Nanobody variants against an arabinanase domain-containing protein

The target is extracellular endo-alpha-(1->5)-L-arabinanase C-terminal domain-containing protein.

Target sequence: MKNKIQLFLFFLLVFSNFGFSQEKTIPAKTNINGVWEDINSGVQNAVAIITEQNGKVIFSHYLEWKGQKFTESGIGKRTGNTIIYTVDVTLPIEGWATQGTHTLTLSADGNTLEGTYIDNKKRTGAIAFKRVR

Starting nanobody, numbered sequentially rather than by an antibody scheme: EVQLVESGGGLVQPGRSLTLSCAASGFTSSNNIMGWYRQAPGKQRELVALIDLVVTYYADSVKGRFTISRDNAKNSIYLQMNSLRPEDTALYYCAKYEVKRVRGVDNPPAYWGQGTQVTVSS

Backbone model:
Amino acid sequence: MKNKIQLFLFFLLVFSNFGFSQEKTIPAKTNINGVWEDINSGVQNAVAIITEQNGKVIFSHYLEWKGQKFTESGIGKRTGNTIIYTVDVTLPIEGWATQGTHTLTLSADGNTLEGTYIDNKKRTGAIAFKRVR
Amino acid sequence: EVQLVESGGGLVQPGRSLTLSCAASGFTSSNNIMGWYRQAPGKQRELVALIDLVVTYYADSVKGRFTISRDNAKNSIYLQMNSLRPEDTALYYCAKYEVKRVRGVDNPPAYWGQGTQVTVSS
């Protein structure tokens, strides 16, 4: 009785302890659906809503900049933890670009998106979001 | 310390091609934006091309003729310059940004190479 139970437990431990590369190398993909706060300086009350389905990303972003209230919207793709999307300003704002491309990386804990942008005013810089919901 | 070393400049005839290279070292991490600038005699330095991961930007004067690319394994960027014209004559600089989390302002490059001369003449 004991030897058969120990052999069964040993057999299970050996299979689980062989550690097929899947259990150590590929964490579960974290969904980016939700509400994200824009944590960049220079903008106020800035919040994004991100929708992701099958690698497609839809991005809607409310911002206030120099007292002006506006939105950016964008469509793009997620590949692994990299999100690349193009944004358009829905109503043009004096001094703000009308188009840009954002390249973001999702943090390991799934709660921060950080990266860079290039826009059609030849500006580039850092951009970051923190998950609210 | 960040170092940028350009190479590949030279004297070429109009219509010919050159490839510029920029090897980068001393990075801490995560800064993805690099580019090429040029300065002709008596003119201000101007942006030629930018690259961020795989996203690119080109000045109108070079669009369709120049291509920027990146080799992350070699920590290098390149500028393929085709159909060169005399007005492309300039000192070409590799540049790297140190970006800050500020929206809606200019963010000039933090690091520059020494430059490589491109001269297009018959």
């Amino acid at each position: 009785m004991k030897n058969k139970i120990q052999l069964f437990l040993f057999f299970l431990l050996v299979f689980s302890n062989f550690g097929f590369s899947q259990e150590k190398t590929i964490p579960a993909k974290t969904n980016i659906n939700g509400v994200w706060e824009d944590i960049n300086s220079g903008v106020q009350n800035a919040v994004a809503i991100i929708t992701e389905q099958n690698g497609k990303v839809i991005f809607s972003h409310y911002l206030e900049w120099k007292g002006q209230k506006f939105t950016e919207s964008g469509i793009g793709k997620r590949t692994g933890n990299t999100i690349i999307y193009t944004v358009d300003v829905t109503l043009p704002i004096e001094g703000w670009a009308t188009q840009g491309t954002h390249t973001l990386t999702l943090s390991a804990d799934g709660n921060t998106l950080e990266g860079t942008y290039i826009d059609n005013k030849k500006r580039t810089g850092a951009i970051a979001f923190k998950r609210v919901r | 310390e960040v170092q940028l070393v350009e190479s590949g400049g030279g004297l070429v005839q109009p219509g010919r091609s050159l490839t510029l290279s920029c090897a980068a070292s001393g990075f801490t991490s995560s800064n993805n934006i690099m580019g090429w600038y040029r300065q002709a005699p008596g003119k201000q330095r101007e942006l030629v091309a930018l690259i961020d991961l795989v996203v690119t930007y080109y000045a109108d004067s070079v669009k369709g003729r120049f291509t920027i690319s990146r080799d992350n394994a070699k920590n290098s960027i390149y500028l393929q310059m085709n159909s060169l014209r005399p007005e492309d004559t300039a000192l070409y600089y590799c540049a790297k940004y140190e970006v800050k989390r500020v929206r809606g302002v200019d963010n000039p490059p933090a690091y520059w190479g020494q430059g490589t001369q491109v001269t297009v003449s018959s």

All structures and outcomes below are predictions from a structural model, unverified by experiment.

Round 1. Problem: The binder takes glutamine in place of Val54, glycine in place of Val99 and isoleucine in place of Arg103. Val54 grazes target Ile84, Val99 rests on target Ala126, and Arg103 forms salt bridges with target Asp38 and Glu72. Is this an improvement? Solution: No, it is a predicted step backward, and the start remains the working design. The variant cannot be placed reliably. Losing the salt bridges may matter, but no swap is isolated.

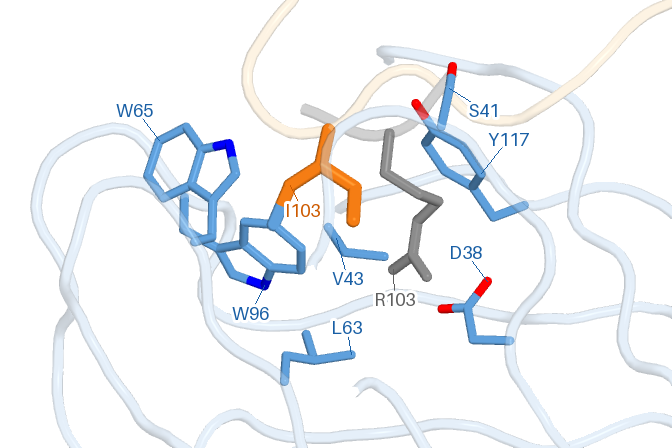
Isoleucine (orange) in place of Arg103 (gray), with target residues including Asp38, Trp96 and Tyr117 in blue. Throughout, dashed lines are the polar contacts of just the one model drawn; only those that persist from model to model count as bonds in the text.

Round 2. Problem: The swaps are threonine in place of Asn31, which has no stable target contact, and tyrosine in place of Arg103, which supplements its salt bridges by lying against target Asn40, Val43, Trp96 and Tyr117. Which way would binding move? Solution: Upward, by prediction, and both swaps are kept. Thr31 makes no lasting contact. Tyr103 hydrogen-bonds to target Asp38, retains those neighbors and adds Leu63 and Ile127, suggesting that this largely hydrophobic pocket suits an aromatic ring. Binder Val102 and Asn107 gain hydrogen bonds, while Asp106 loses its salt bridge to target Arg123.

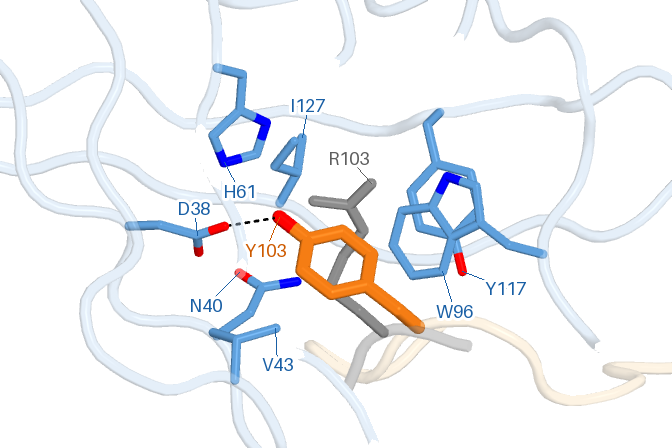
Tyrosine in place of Arg103, among target Asp38, Val43, Trp96 and Tyr117.

Round 3. Problem: Binder Val99, in CDR3, lies along the target strand at Thr124, Gly125 and Ala126. Does threonine in place of Val99 improve binding, or is it a liability? Solution: It is a predicted liability and is dropped. Thr99 trades target Thr124 for Thr116, and binder Tyr103 loses target Leu63. Threonine has nearly valine's shape, so the cost may be a partly buried hydroxyl without a partner.

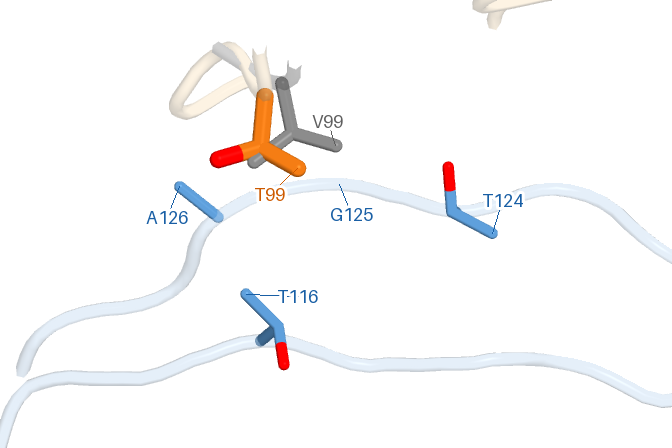
Threonine in place of Val99, beside target Thr116, Thr124, Gly125 and Ala126.

Round 4. Problem: Against that same strand, is proline in place of Val99 an improvement over the working design? Solution: Yes, a computed improvement, and it is carried forward. Pro99 sits on target Gly125 and Ala126, and binder Asn107 now bonds to the backbone of target Thr124. Proline keeps the contact nonpolar and may stiffen CDR3 in a useful shape.

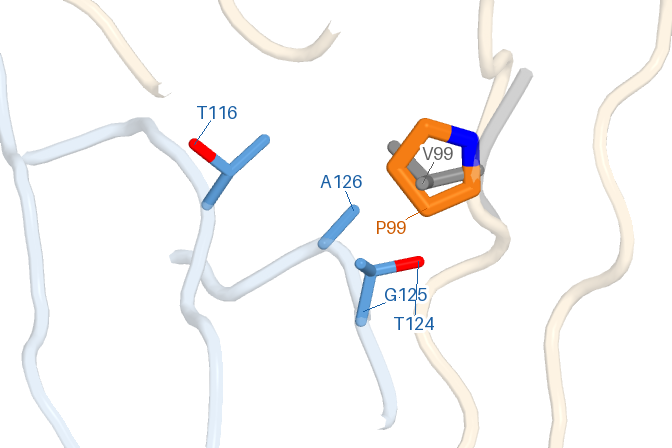
Proline in place of Val99, beside target Thr124, Gly125 and Ala126.

Round 5. Problem: Binder Tyr103 fills the pocket around target Asp38, Trp96 and Tyr117. With arginine in place of Tyr103, where would binding go? Solution: Downward, the model predicts, so tyrosine stays. Arginine regains salt bridges to target Asp38 and Glu72 but gives up Leu63, Tyr117 and Ile127. Filling the pocket seems worth more than pairing charges, which supports tyrosine's role in round 2.

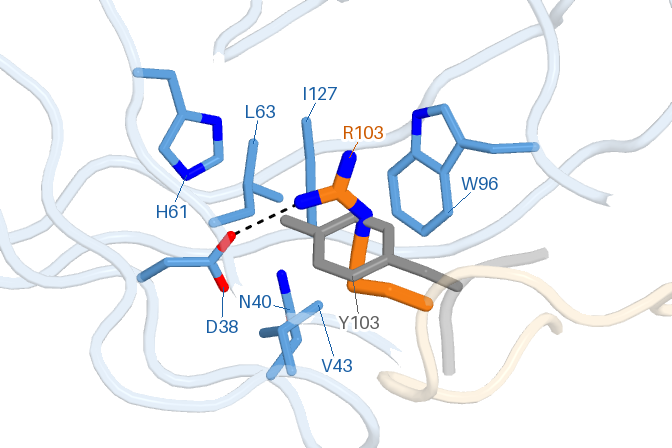
Arginine in place of Tyr103, among target Asp38, Leu63, Trp96 and Ile127.

Round 6. Problem: Binder Tyr57, in CDR2, contacts target Ile118 and Lys122 and hydrogen-bonds to target Thr101 and the Ile118 backbone. Does leucine in place of Tyr57 help or hurt? Solution: Neither; predicted binding is about the same, and the swap is not adopted. Leu57 keeps both packing contacts without the hydrogen bonds, which therefore seem to add little.

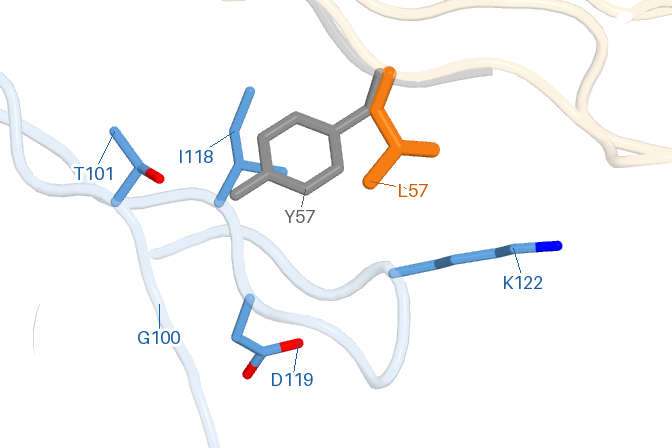
Leucine in place of Tyr57, near target Thr101, Ile118 and Lys122.

Round 7. Problem: Binder Arg101 forms a salt bridge with target Glu114, bonds backbone to backbone with Ser41, and touches Asn40, Ala126 and Ala128. Is histidine in place of Arg101 an improvement? Solution: No, it is predicted to be on par, and arginine remains. His101 keeps the backbone bond and hydrogen-bonds to target Glu114, so a full positive charge appears dispensable.

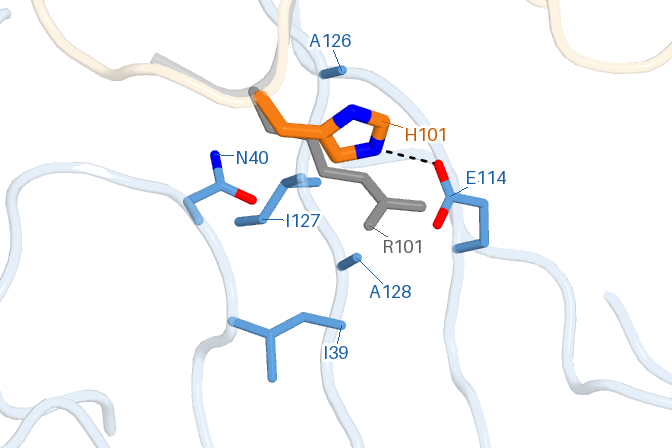
Histidine in place of Arg101, near target Asn40, Glu114 and Ala126.

Round 8. Problem: The binder acquires asparagine in place of Asp52 and glycine in place of Val102. Asp52 hydrogen-bonds to target Thr116 and touches Ile118; Val102 skims target Asn40, Ser41, Tyr117 and Ala126. Which way would binding move? Solution: Far downward, by prediction, and neither swap is kept. Asn52 holds target Thr116 but trades Ile118 for Thr103, and Gly102 makes backbone bonds to target Tyr117 and Ala126. Binder Arg101 loses its backbone pairing with target Ser41, and binder Tyr103 loses target Tyr117. Glycine may loosen the loop, though either swap could contribute.

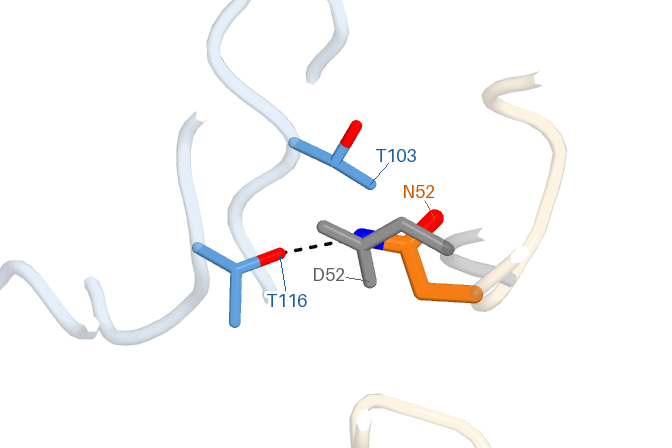
Asparagine in place of Asp52, near target Thr103 and Thr116, with the old binder laid onto the new pose.

Round 9. Problem: The swaps are threonine in place of Asp52, arginine in place of Lys100 and arginine in place of Tyr103. The old residues bond to target Thr116, the Ala126 backbone and Asp38, respectively. Is the set a help or a liability? Solution: It is a large predicted liability and is discarded. No dependable binding arrangement emerges. Arg103 is unfavorable alone in round 5, and the other swaps may compound that.

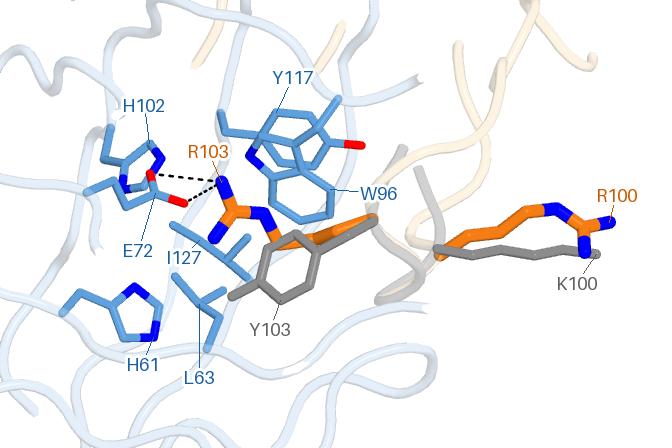
Arginine in place of both Tyr103 and Lys100, with target Leu63, Glu72, Trp96 and Tyr117.

Round 10. Problem: Binder Lys100 pairs its backbone with target Ala126, and binder Asp106 only brushes target Arg123. Is phenylalanine in place of Lys100, with glutamine in place of Asp106, an improvement? Solution: No, it is a computed step backward, and both are dropped. Phe100 keeps the backbone bond, and Gln106 grazes target Lys122 and Arg123. Binder Leu47 and Tyr57 lose target Lys122 and Ile118, respectively, so the cost may be indirect.

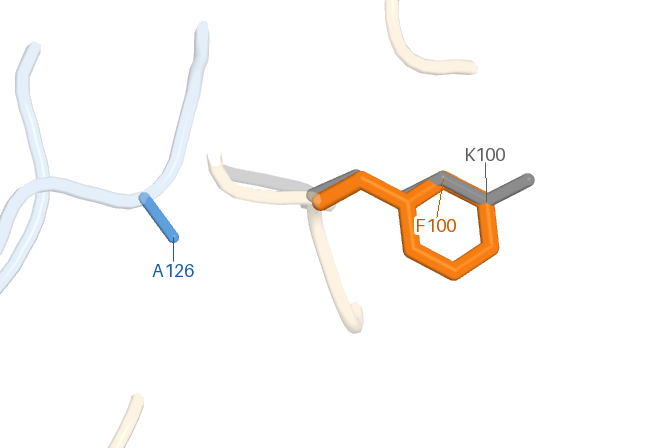
Phenylalanine in place of Lys100, beside target Ala126.

Round 11. Problem: The binder takes leucine in place of Tyr57, isoleucine in place of Val105 and glutamine in place of Asn107. Tyr57 bonds to target Thr101 and Ile118, Val105 skims target Arg123 and Thr124, and Asn107 bonds to the target's Thr124 backbone. Where would binding go? Solution: Upward, the model predicts, and all three join the working design. Leu57 rests on target Ile118 and Lys122, the other new residues make only glancing contact, and binder Val102 regains a backbone bond to target Tyr117. Leucine alone is neutral in round 6, so the gain probably involves the CDR3 swaps, though their own contacts do not explain it.

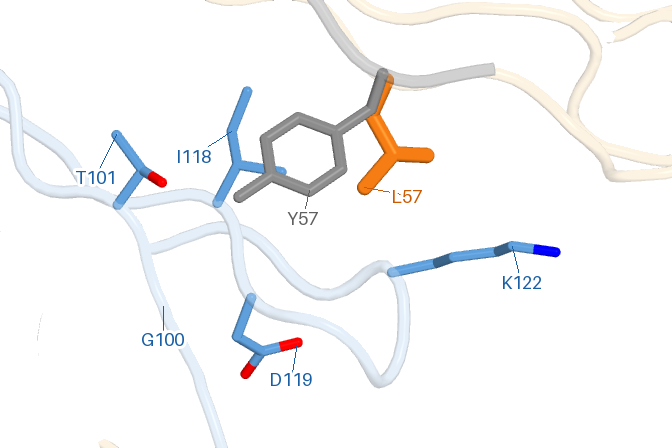
Leucine in place of Tyr57, with target Thr101, Ile118 and Lys122.

Round 12. Problem: The swaps are phenylalanine in place of Ile33, alanine in place of Leu57 and arginine in place of Tyr103. Ile33, in CDR1, touches target Thr116 and Thr124, Leu57 covers target Ile118 and Lys122, and Tyr103 fills the pocket. Does this help or hurt? Solution: It hurts predicted binding and is set aside. Phe33 adds target Ile118, which Ala57 scarcely reaches, and Arg103 again exchanges packing for salt bridges. Binder Val102 and Gly104 lose backbone bonds. Reduced packing at 57 and 103 is a plausible cause; phenylalanine's own effect is unknown.

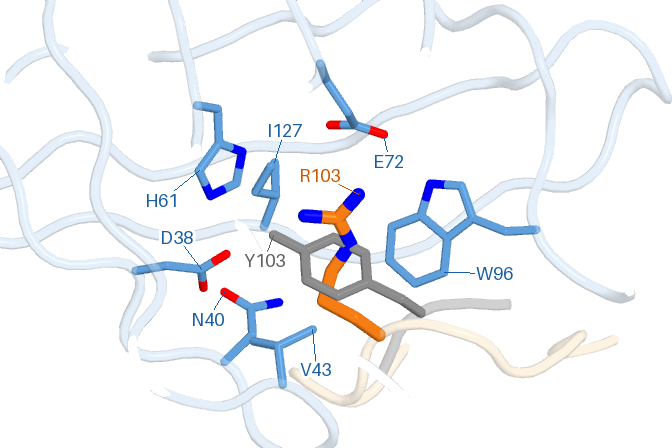
Arginine in place of Tyr103, among target Asp38, Glu72 and Trp96.

Round 13. Problem: Binder Ile33 rests on target Thr116 and Thr124, while binder Tyr58 just reaches target Lys122. Is arginine in place of Ile33, with tryptophan in place of Tyr58, an improvement? Solution: No, it is a large predicted step backward, and neither is retained. The binder's placement is too uncertain to read contacts. A long, charged side chain may fit poorly at 33, but tryptophan's bulk could also be responsible.

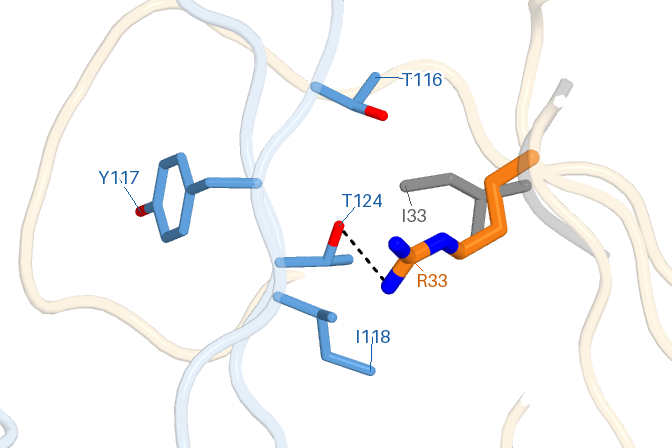
Arginine in place of Ile33, near target Thr116, Ile118 and Thr124.

Round 14. Problem: CDR2 takes asparagine in place of Asp52, valine in place of Leu53 and tyrosine in place of Leu57. Asp52 bonds to target Thr116, Leu53 touches target Thr103, and Leu57 covers target Ile118 and Lys122. Which way would binding move? Solution: Downward, as modelled, so the working design stands. Asn52 bonds to both target threonines, Val53 keeps its contact, and Tyr57 meets only target Lys122. Tyrosine and leucine tie in round 6, so suspicion falls mainly on the other swaps.

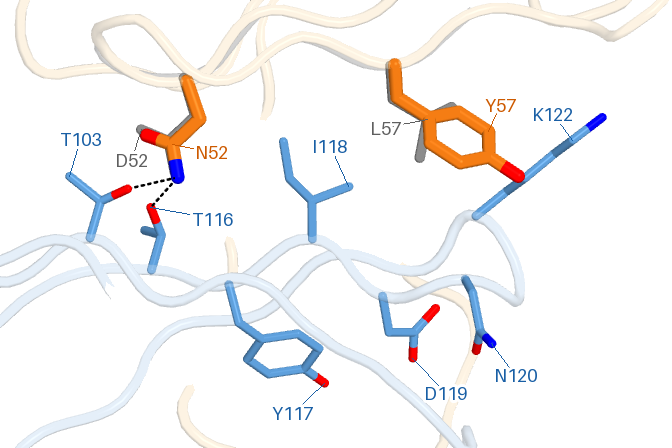
Asparagine in place of Asp52 and tyrosine in place of Leu57, near target Thr103, Thr116, Ile118 and Lys122.

Round 15. Problem: Binder Gly104 bonds through its backbone to target Arg123. Does glutamine in place of Gly104 improve binding, or is it a liability? Solution: It is a predicted liability, and glycine stays. Gln104 reaches target Trp65 and Trp96 and bonds to Ala97, Tyr117 and Arg123, while binder Val102 loses its bond to target Tyr117. The added contacts may not repay the strain of fitting a side chain here.

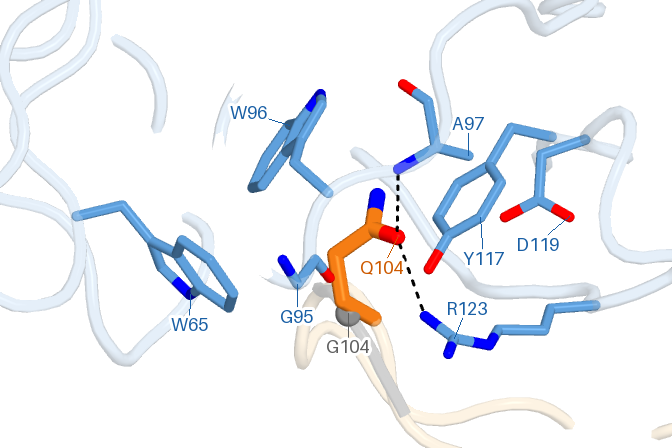
Glutamine in place of Gly104, among target Trp65, Trp96, Tyr117 and Arg123.

Round 16. Problem: Binder Asp52 bonds to target Thr116 and leans on Ile118. Is asparagine in place of Asp52, by itself, an improvement? Solution: No, it is a predicted step backward and is not kept. Asn52 bonds to target Thr103 and Thr116, but it and binder Leu50 lose target Ile118, and binder Leu47 loses target Lys122. Aspartate may seat this face of the binder better, which would also fit rounds 8 and 14.

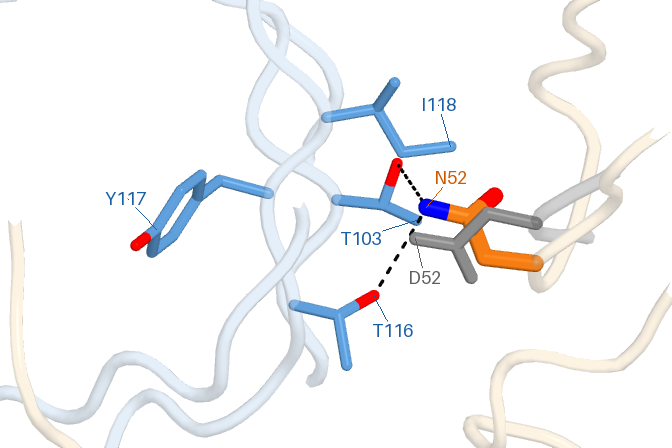
Asparagine in place of Asp52, near target Thr103, Thr116 and Ile118.

Round 17. Problem: The binder takes threonine in place of Ile33, serine in place of Asp52 and tryptophan in place of Tyr58. Ile33 and Asp52 both meet target Thr116, and Tyr58 grazes target Lys122. Where would binding go? Solution: Far downward, by prediction, and the swaps are discarded. The model settles on no trustworthy placement. Shortening both residues that meet target Thr116 may undermine that patch, but Trp58, shared with round 13, cannot be excluded.

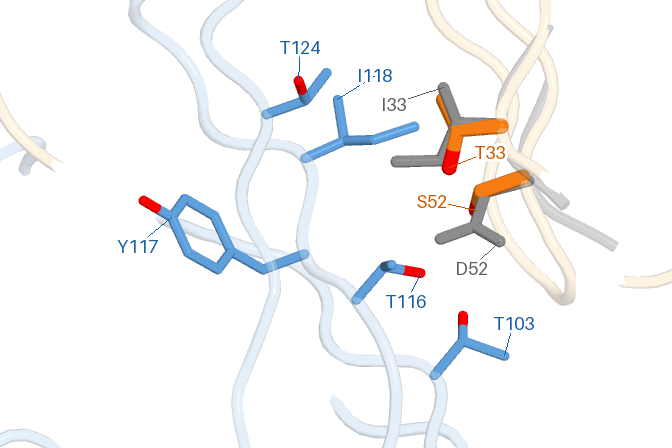
Threonine in place of Ile33 and serine in place of Asp52, laid onto the earlier design's pose, near target Thr116, Ile118 and Thr124.

The best design of the series comes from round 11 and carries Thr31, Leu57, Pro99, Tyr103, Ile105 and Gln107. It is predicted to bind far better than the start, with moderate confidence in the modelled interface.

Final sequence: EVQLVESGGGLVQPGRSLTLSCAASGFTSSTNIMGWYRQAPGKQRELVALIDLVVTLYADSVKGRFTISRDNAKNSIYLQMNSLRPEDTALYYCAKYEPKRVYGIDQPPAYWGQGTQVTVSS

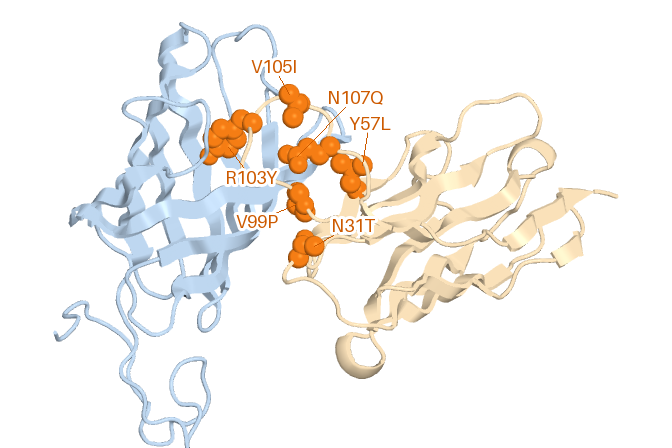
The final complex, with the target pale blue, the binder pale orange and side chains that differ from the start as orange spheres.

The predictions favor a binder whose CDR3 puts tyrosine at 103, filling the pocket around target Trp96 and Tyr117 while bonding to Asp38. They prefer proline at binder position 99, against target Gly125 and Ala126, and glycine at 104, with the backbone of binder residues 100 to 102 bonding to target Ala126, Ser41 and Tyr117. Binder position 101 accepts arginine or histidine as a partner for target Glu114.

Outside CDR3, they favor aspartate at binder position 52, bonded to target Thr116, and leucine or tyrosine at 57, over target Ile118 and Lys122. Binder Ile33 seems worth keeping, although it is never changed alone. The swaps to avoid are arginine at 103, threonine at 99, asparagine at 52 and glutamine at 104, which lower predicted binding even where they add salt bridges or hydrogen bonds.